A binder for the TrmB transcriptional regulator from the TACK group faced a mixed chemical problem. The site offered aliphatic and methionine side chains spread over several helices, interspersed with lysines, arginines and stretches of loop. Covering such a surface means displacing water from the nonpolar groups without leaving their polar neighbours short of partners.

The target sequence was: MDWEDLLIEAMKSKTRVRILKYIINAGGANISRISRELGISYTSAERNLEALSKAGILEEVKLGRVRVYKMGEGESIIKLIKCLTGRD

The starting design, a helical minibinder of 71 residues, was: NLYEEVKKEFIEKFKELKKENKISPKGVADKMEELYEKYRKRLSAKKFLSIFLSAFDENDDMMKDMEKLAQ

In silico complex, binder last:
């Protein structure tokens, strides 16, 4: 997947833009926190977080029974995003 | 401040793409790269990504244009 396609996948909806903006600033979030903080349904938050994780833009980390999403570390996809936005 | 200045510059570059009828994945990506190269010594990667996301979040017309690319 080209980095242009990853960029579109990340920003294809306002819901995804808002999710990514929140996670970048917070460092990570579980589904319930995203749903609550953004005022979207749990199902909508879960669907978007899973899609962004499947694309490699986010990474799901389990802390016990809690599913936490943070910026991904996938080499090909996140490498492209990191090159665009610097080396974080 | 620099955050707001760079955000305004990105919004202007996006408007240029629209005027030229060049809203495309490559066109948008190229403008983001131009800003990255211009300001990368003064802004962190997180700030660049936040700037781009904030630009779309705050500008419904830009968000609609991006949504069309995803269809």
């Amino acid at each position: 997947m080209d980095w242009e396609d990853l960029l579109i996948e990340a920003m294809k909806s306002k819901t995804r833009v808002r999710i990514l903006k929140y996670i970048i600033n917070a460092g990570g979030a579980n589904i319930s926190r995203i749903s609550r903080e953004l005022g979207i349904s749990y199902t909508s938050a879960e669907r978007n977080l899973e899609a962004l994780s499947k694309a490699g833009i986010l990474e799901e980390v389990k802390l016990g029974r809690v599913r936490v999403y943070k910026m991904g570390e996938g080499e090909s996809i996140i490498k492209l995003i990191k090159c665009l936005t610097g080396r974080d | 401040n620099l955050y707001e200045e760079v955000k305004k510059e990105f919004i202007e570059k996006f408007k240029e793409l629209k005027k030229e009828n060049k809203i495309s994945p490559k066109g948008v990506a190229d403008k983001m790269e131009e800003l990255y190269e211009k300001y990368r010594k003064r802004l962190s990667a997180k700030k660049f990504l936040s700037i781009f996301l904030s630009a779309f979040d705050e500008n419904d017309d830009m968000m609609k244009d991006m949504e069309k690319l995803a269809q």

Every structure and every statement about binding here came from computation, and none from experiment.

In the starting model, the binder's helix 2 lay against target W3, L7, I8 and M11 and reached L84 and T85. Helix 3 covered target M11, V17, L20, K21 and I24, while helix 4 followed the stretch from I8 to V17. Binder D57 and D60 added salt bridges to target lysines. Each candidate carried one substitution made on the best design so far, which I call the reference.

The first candidate was S50I, and computed binding went up sharply. The serine, on helix 3, had only grazed target N25, whereas the isoleucine packed against target I24. A small hydroxyl side chain offers little to an exposed aliphatic group, so the gain probably came from burying more nonpolar surface. This design became the reference.

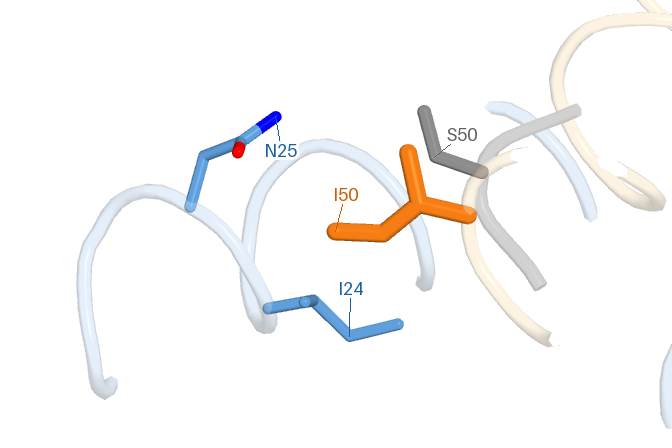
Binder S50I beside target I24 and N25, with the old side chain in gray, the new one in orange and target residues in blue. These views use one predicted model apiece and draw its polar contacts as dashes; the text goes by what most predictions agree on, which may be fewer bonds.

E33Q, on helix 2, was far superior by the score. The glutamate had rested on target T85, while the glutamine hydrogen-bonded to the backbone of C83 and lay against C83 and G86. A target helix ends here, and the free carbonyl oxygens at a helix's C-terminus make poor neighbours for a carboxylate, so removing the charge plausibly relieved a repulsion. Packing elsewhere also rearranged. The substitution was carried forward with S50I.

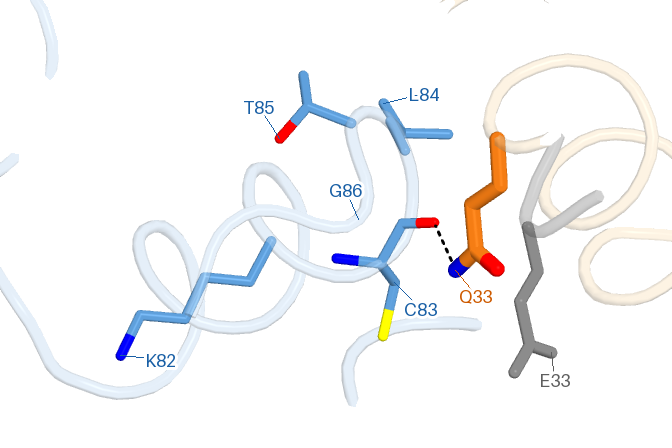
Binder E33Q with the target segment from K82 to G86.

With P25L, computed binding went down. The proline on helix 2 had touched target W3, E4 and I8; the leucine kept E4 and I8 but exchanged W3 for L7. Helix 3 contacts changed too, including the loss of binder F52 against target M11. The compact, rigid ring may have seated this part of the binder better than a longer side chain could, and the proline stayed.

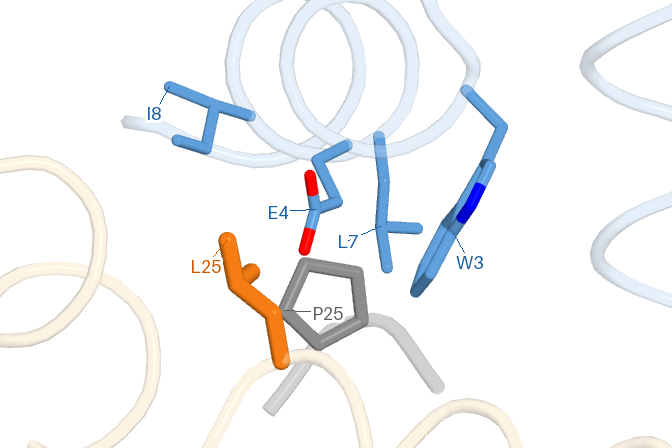
Binder P25L near target W3, E4, L7 and I8.

The F48L candidate proved far inferior by the score and was dropped. The phenylalanine on helix 3 had only brushed target L84 and T85, and the leucine made no persistent contact, so direct interactions hardly explained a loss this large. However, binder P25, Q33 and L49 lost their packing against target W3, C83 and I81, respectively. I would infer that the ring supported the arrangement of the binder's own helices.

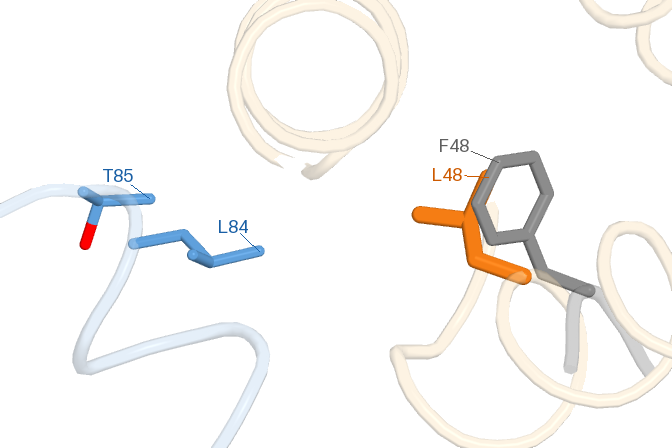
Binder F48L with target L84 and T85.

Q33K left computed binding about where it was. The lysine still lay against target C83 and G86 but lacked the hydrogen bond to the C83 backbone. That suggested the earlier gain at this position owed more to removing the acid, or to the packing both replacements shared, than to that particular bond. The reference kept its glutamine.

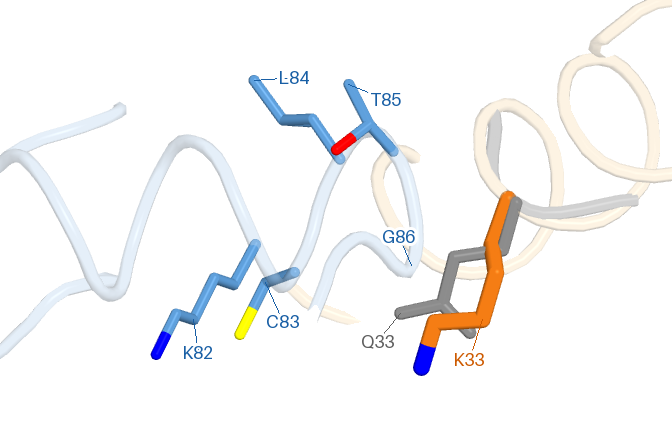
Binder Q33K alongside target K82, C83, L84, T85 and G86.

On helix 4, M63F sent computed binding down steeply. The methionine had fitted against target S13, K14 and V17. The phenylalanine kept those partners and added M11, but the binder shifted on the target and the contacts of helix 2 were redistributed. A rigid ring probably could not occupy the space that a flexible thioether had filled without displacing the rest of the interface. The methionine was retained.

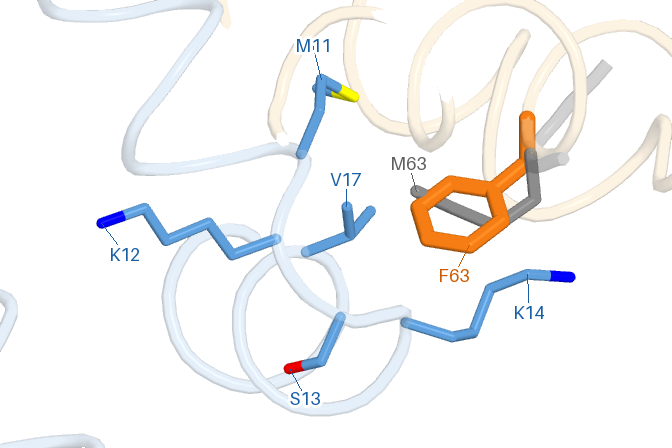
Binder M63F among target M11, K12, S13, K14 and V17.

L49I, on helix 3, was inferior by the score. In the reference the leucine touched target I81, whereas the isoleucine met I24 and L84, and binder Q33 and I50 lost their packing on target C83 and N25. The two isomers have much the same size and hydrophobicity, so shape was the likely cause, with the branch moved closer to the backbone. The reference did not change.

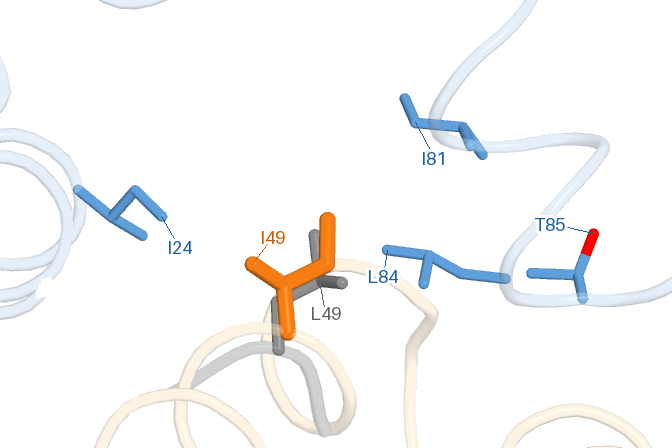
Binder L49I with target I24, I81, L84 and T85.

Computed binding went down a long way with L53S. From helix 3, the leucine had reached into the patch formed by target M11, V17, L20 and K21, and the serine touched only V17. This presumably left a gap in the middle of the nonpolar interface and put a hydroxyl where it had few polar partners. The substitution was discarded.

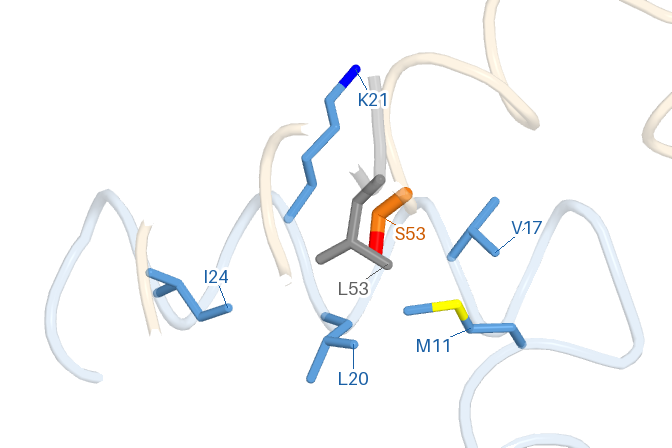
Binder L53S facing target M11, V17, L20, K21 and I24.

The I50L candidate came out inferior by the score. The isoleucine had covered target I24 and N25, while the leucine lay on K21 and I24. Binder P25, L49 and F52 also lost contact with target W3, I81 and M11, respectively. Since I24 remained covered, the cost may have come from the way this particular interface readjusted around the leucine. Isoleucine stayed in place.

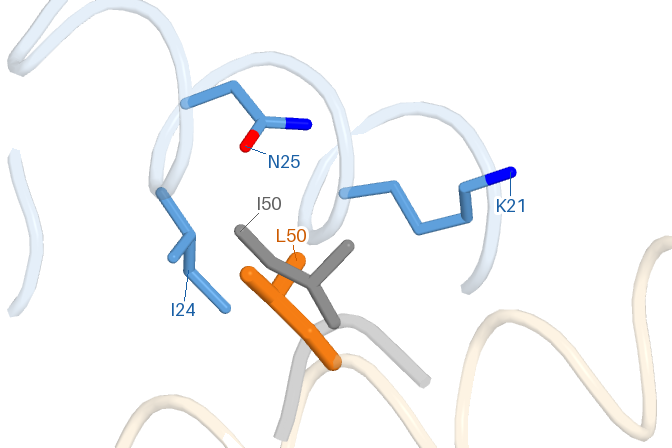
Binder I50L beside target K21, I24 and N25.

M32S, on helix 2, made computed binding go up. The methionine had met target L7 and M11 in the starting model, but in the reference it touched only L84. The serine preserved that contact and added a hydrogen bond to the L84 backbone. Along the same helix, binder A29, Q33 and Y36 gained contacts with target C83, T85 and R87, respectively. The short polar side chain apparently let helix 2 settle against the target's C-terminal segment, and this candidate became the reference.

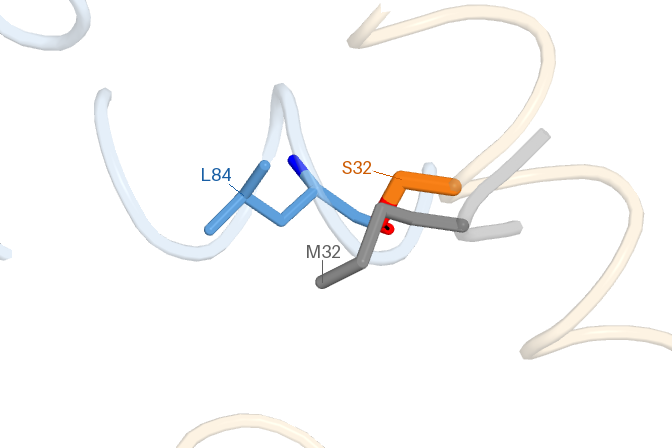
Binder M32S next to target L84.

F52I made no appreciable difference to computed binding. The phenylalanine on helix 3 had spanned target M11 and L84, and the isoleucine held only M11. Binder F56 picked up target V17 while some contacts on helices 2 and 4 lapsed. A smaller hydrophobic group seemed sufficient here, but it offered no advantage and was not adopted.

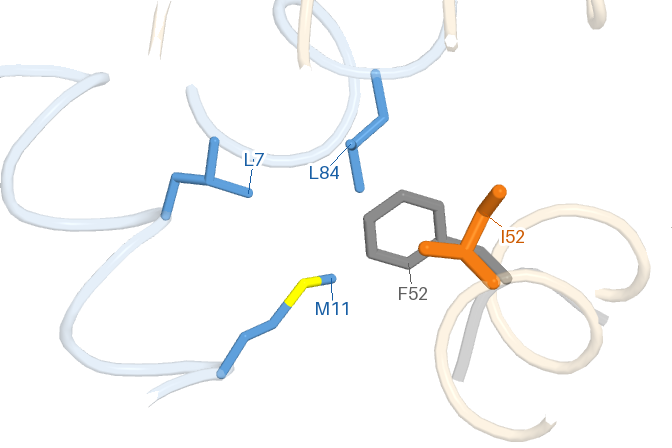
Binder F52I with target L7, M11 and L84.

The charge reversal R40E was level with the reference by the score. The arginine on helix 2 had lain against target R87, bringing like charges together, and the glutamate formed a salt bridge with it instead. Such a pairing at the rim is probably well screened by water, and binder E37 already paired with R87 in the reference, which may explain the lack of benefit. Arginine remained.

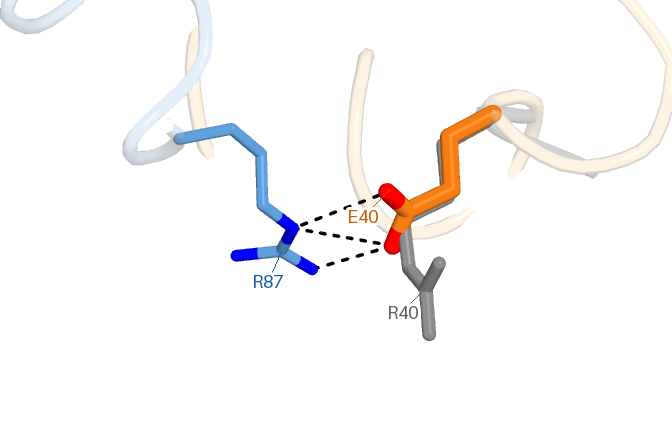
Binder R40E opposite target R87.

I50L was then made on the reference containing S32, and computed binding held steady. Here the isoleucine touched only target I24, while the leucine reached both I24 and N25, and binder D57 gained packing against target K21. The same substitution had been unfavorable alongside binder M32, so its effect appeared to depend on how the rest of the binder was seated. It was not carried forward.

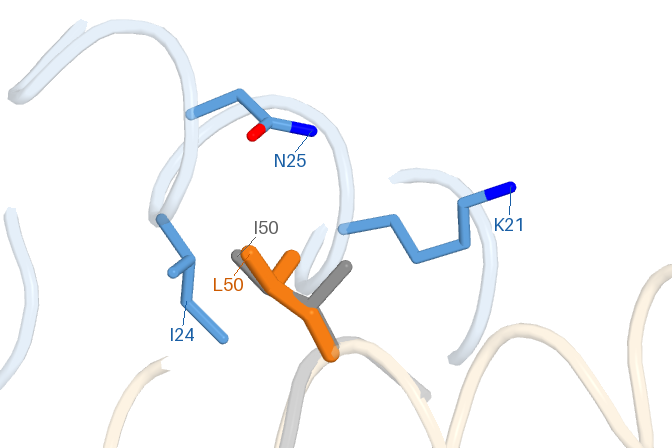
Binder I50L with target K21, I24 and N25.

R40S was neither superior nor inferior by the score. The serine hydrogen-bonded to target R87, replacing the arginine's packing and its close approach of like charges. Positive, negative and neutral side chains had now fared alike at this position, which suggested that it contributed little on balance. The reference stood.

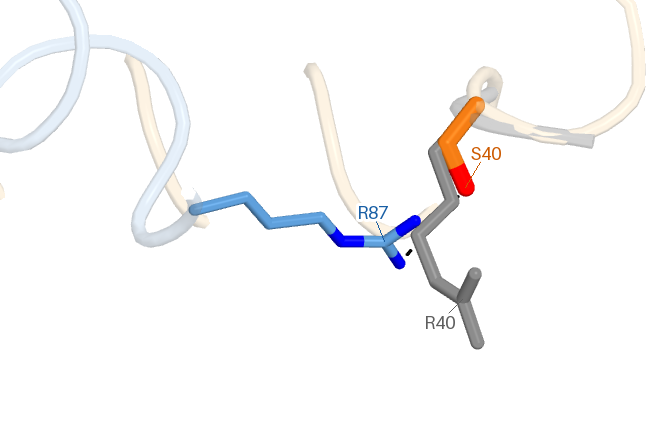
Binder R40S near target R87.

With A29G, computed binding was essentially unchanged. The alanine on helix 2 had touched target W3 and C83, and the glycine kept only a glancing contact with C83. Binder E67 also lost its hydrogen bond to the target K14 backbone. Neither that bond nor the methyl group seemed to count for much, though the alanine was kept.

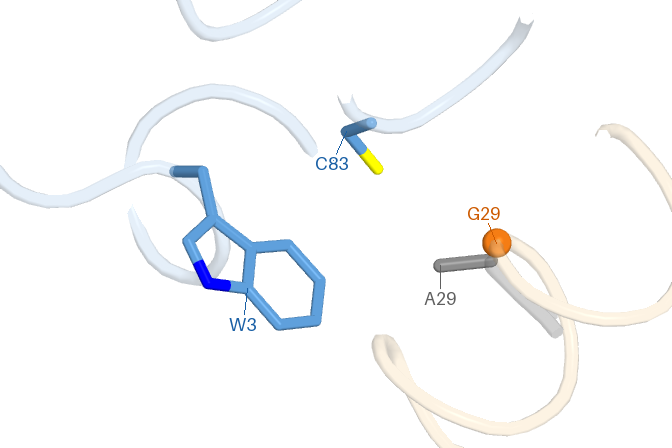
Binder A29G with target W3 and C83.

At the same position, A29W brought computed binding down. The tryptophan met target W3 and C83 just as the alanine had, so the contacts alone did not explain the result. Given that glycine was tolerated, the simplest reading was that helix 2 ran close to the target here and accommodated an indole poorly. The candidate was set aside.

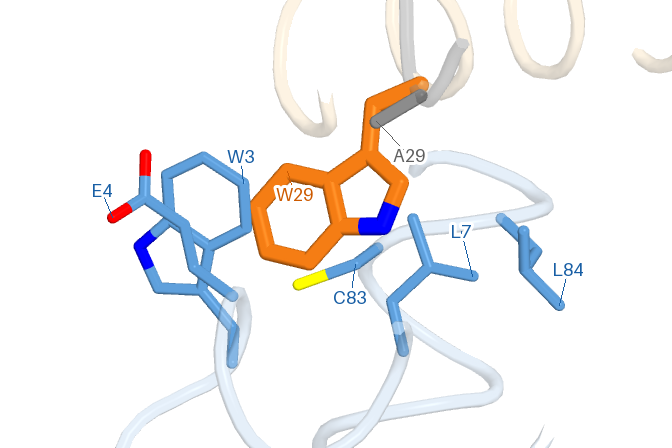
Binder A29W among target W3, E4, L7, C83 and L84.

D57N, on helix 3, roughly matched the reference by the score. The asparagine gave up the salt bridge to target K21 but preserved the hydrogen bond from its own backbone to target K14, which needs no particular side chain. As at position 40, a charge pair appeared to be worth little, perhaps because water competed for it. The aspartate stayed.

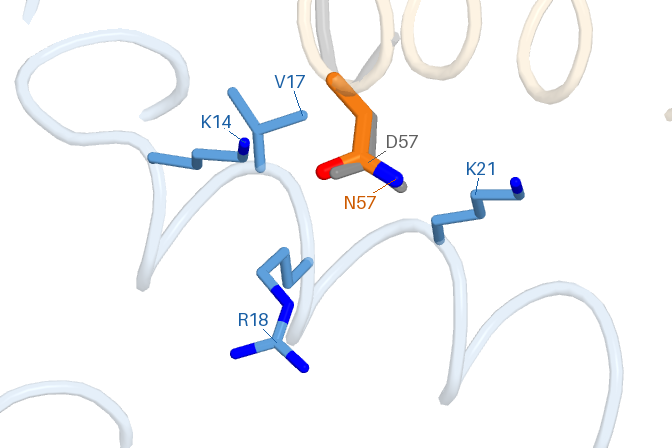
Binder D57N with target K14, V17, R18 and K21.

K46A produced no clear movement in computed binding and was not adopted. The lysine on helix 3 had leaned on target I24, which the alanine scarcely reached, and other contacts came and went around the interface. Binder L49 and I50 also covered I24, probably making the lysine's contribution dispensable.

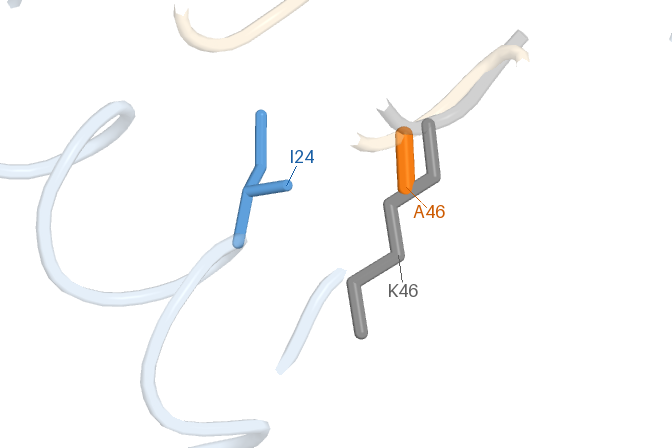
Binder K46A beside target I24.

The best design overall combined M32S, E33Q and S50I. It was far superior to the start by the score, and its interface was predicted with confidence.

Its sequence was: NLYEEVKKEFIEKFKELKKENKISPKGVADKSQELYEKYRKRLSAKKFLIIFLSAFDENDDMMKDMEKLAQ

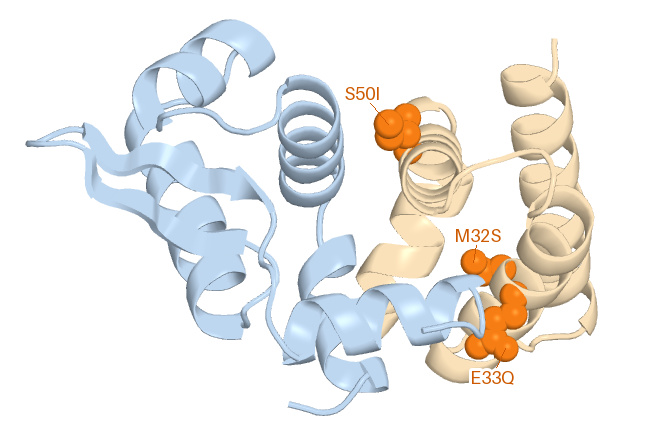
The whole final complex, with the target in pale blue, the binder in pale orange and the side chains that differ from the start as orange spheres.

Taken together, the predictions favored a binder whose helix 3 presented a well-fitted hydrophobic face, with leucine at 53 against target M11, V17, L20 and K21, and isoleucine at 50 over target I24. Leucine served equally at 50 only once S32 was present. Shape mattered in the surrounding binder positions as well: the models preferred leucine at 49, proline at 25, flexible methionine at 63, and phenylalanine at 48, even though that ring hardly met the target. Opposite target C83 to G86, they favored a small hydrogen-bonding residue at binder position 32 and a non-acidic one, glutamine or lysine, at 33.

The things to avoid, by the same predictions, were a carboxylate facing that helix end, serine in place of the hydrophobic residues at 50 or 53, and a bulky aromatic ring at 29 or 63. Binder positions 40, 46, 52 and 57 tolerated the substitutions tried. Making or breaking a salt bridge at 40 or 57 left computed binding much as it was, and the gains came instead from covering nonpolar surface and suiting the target's exposed backbone.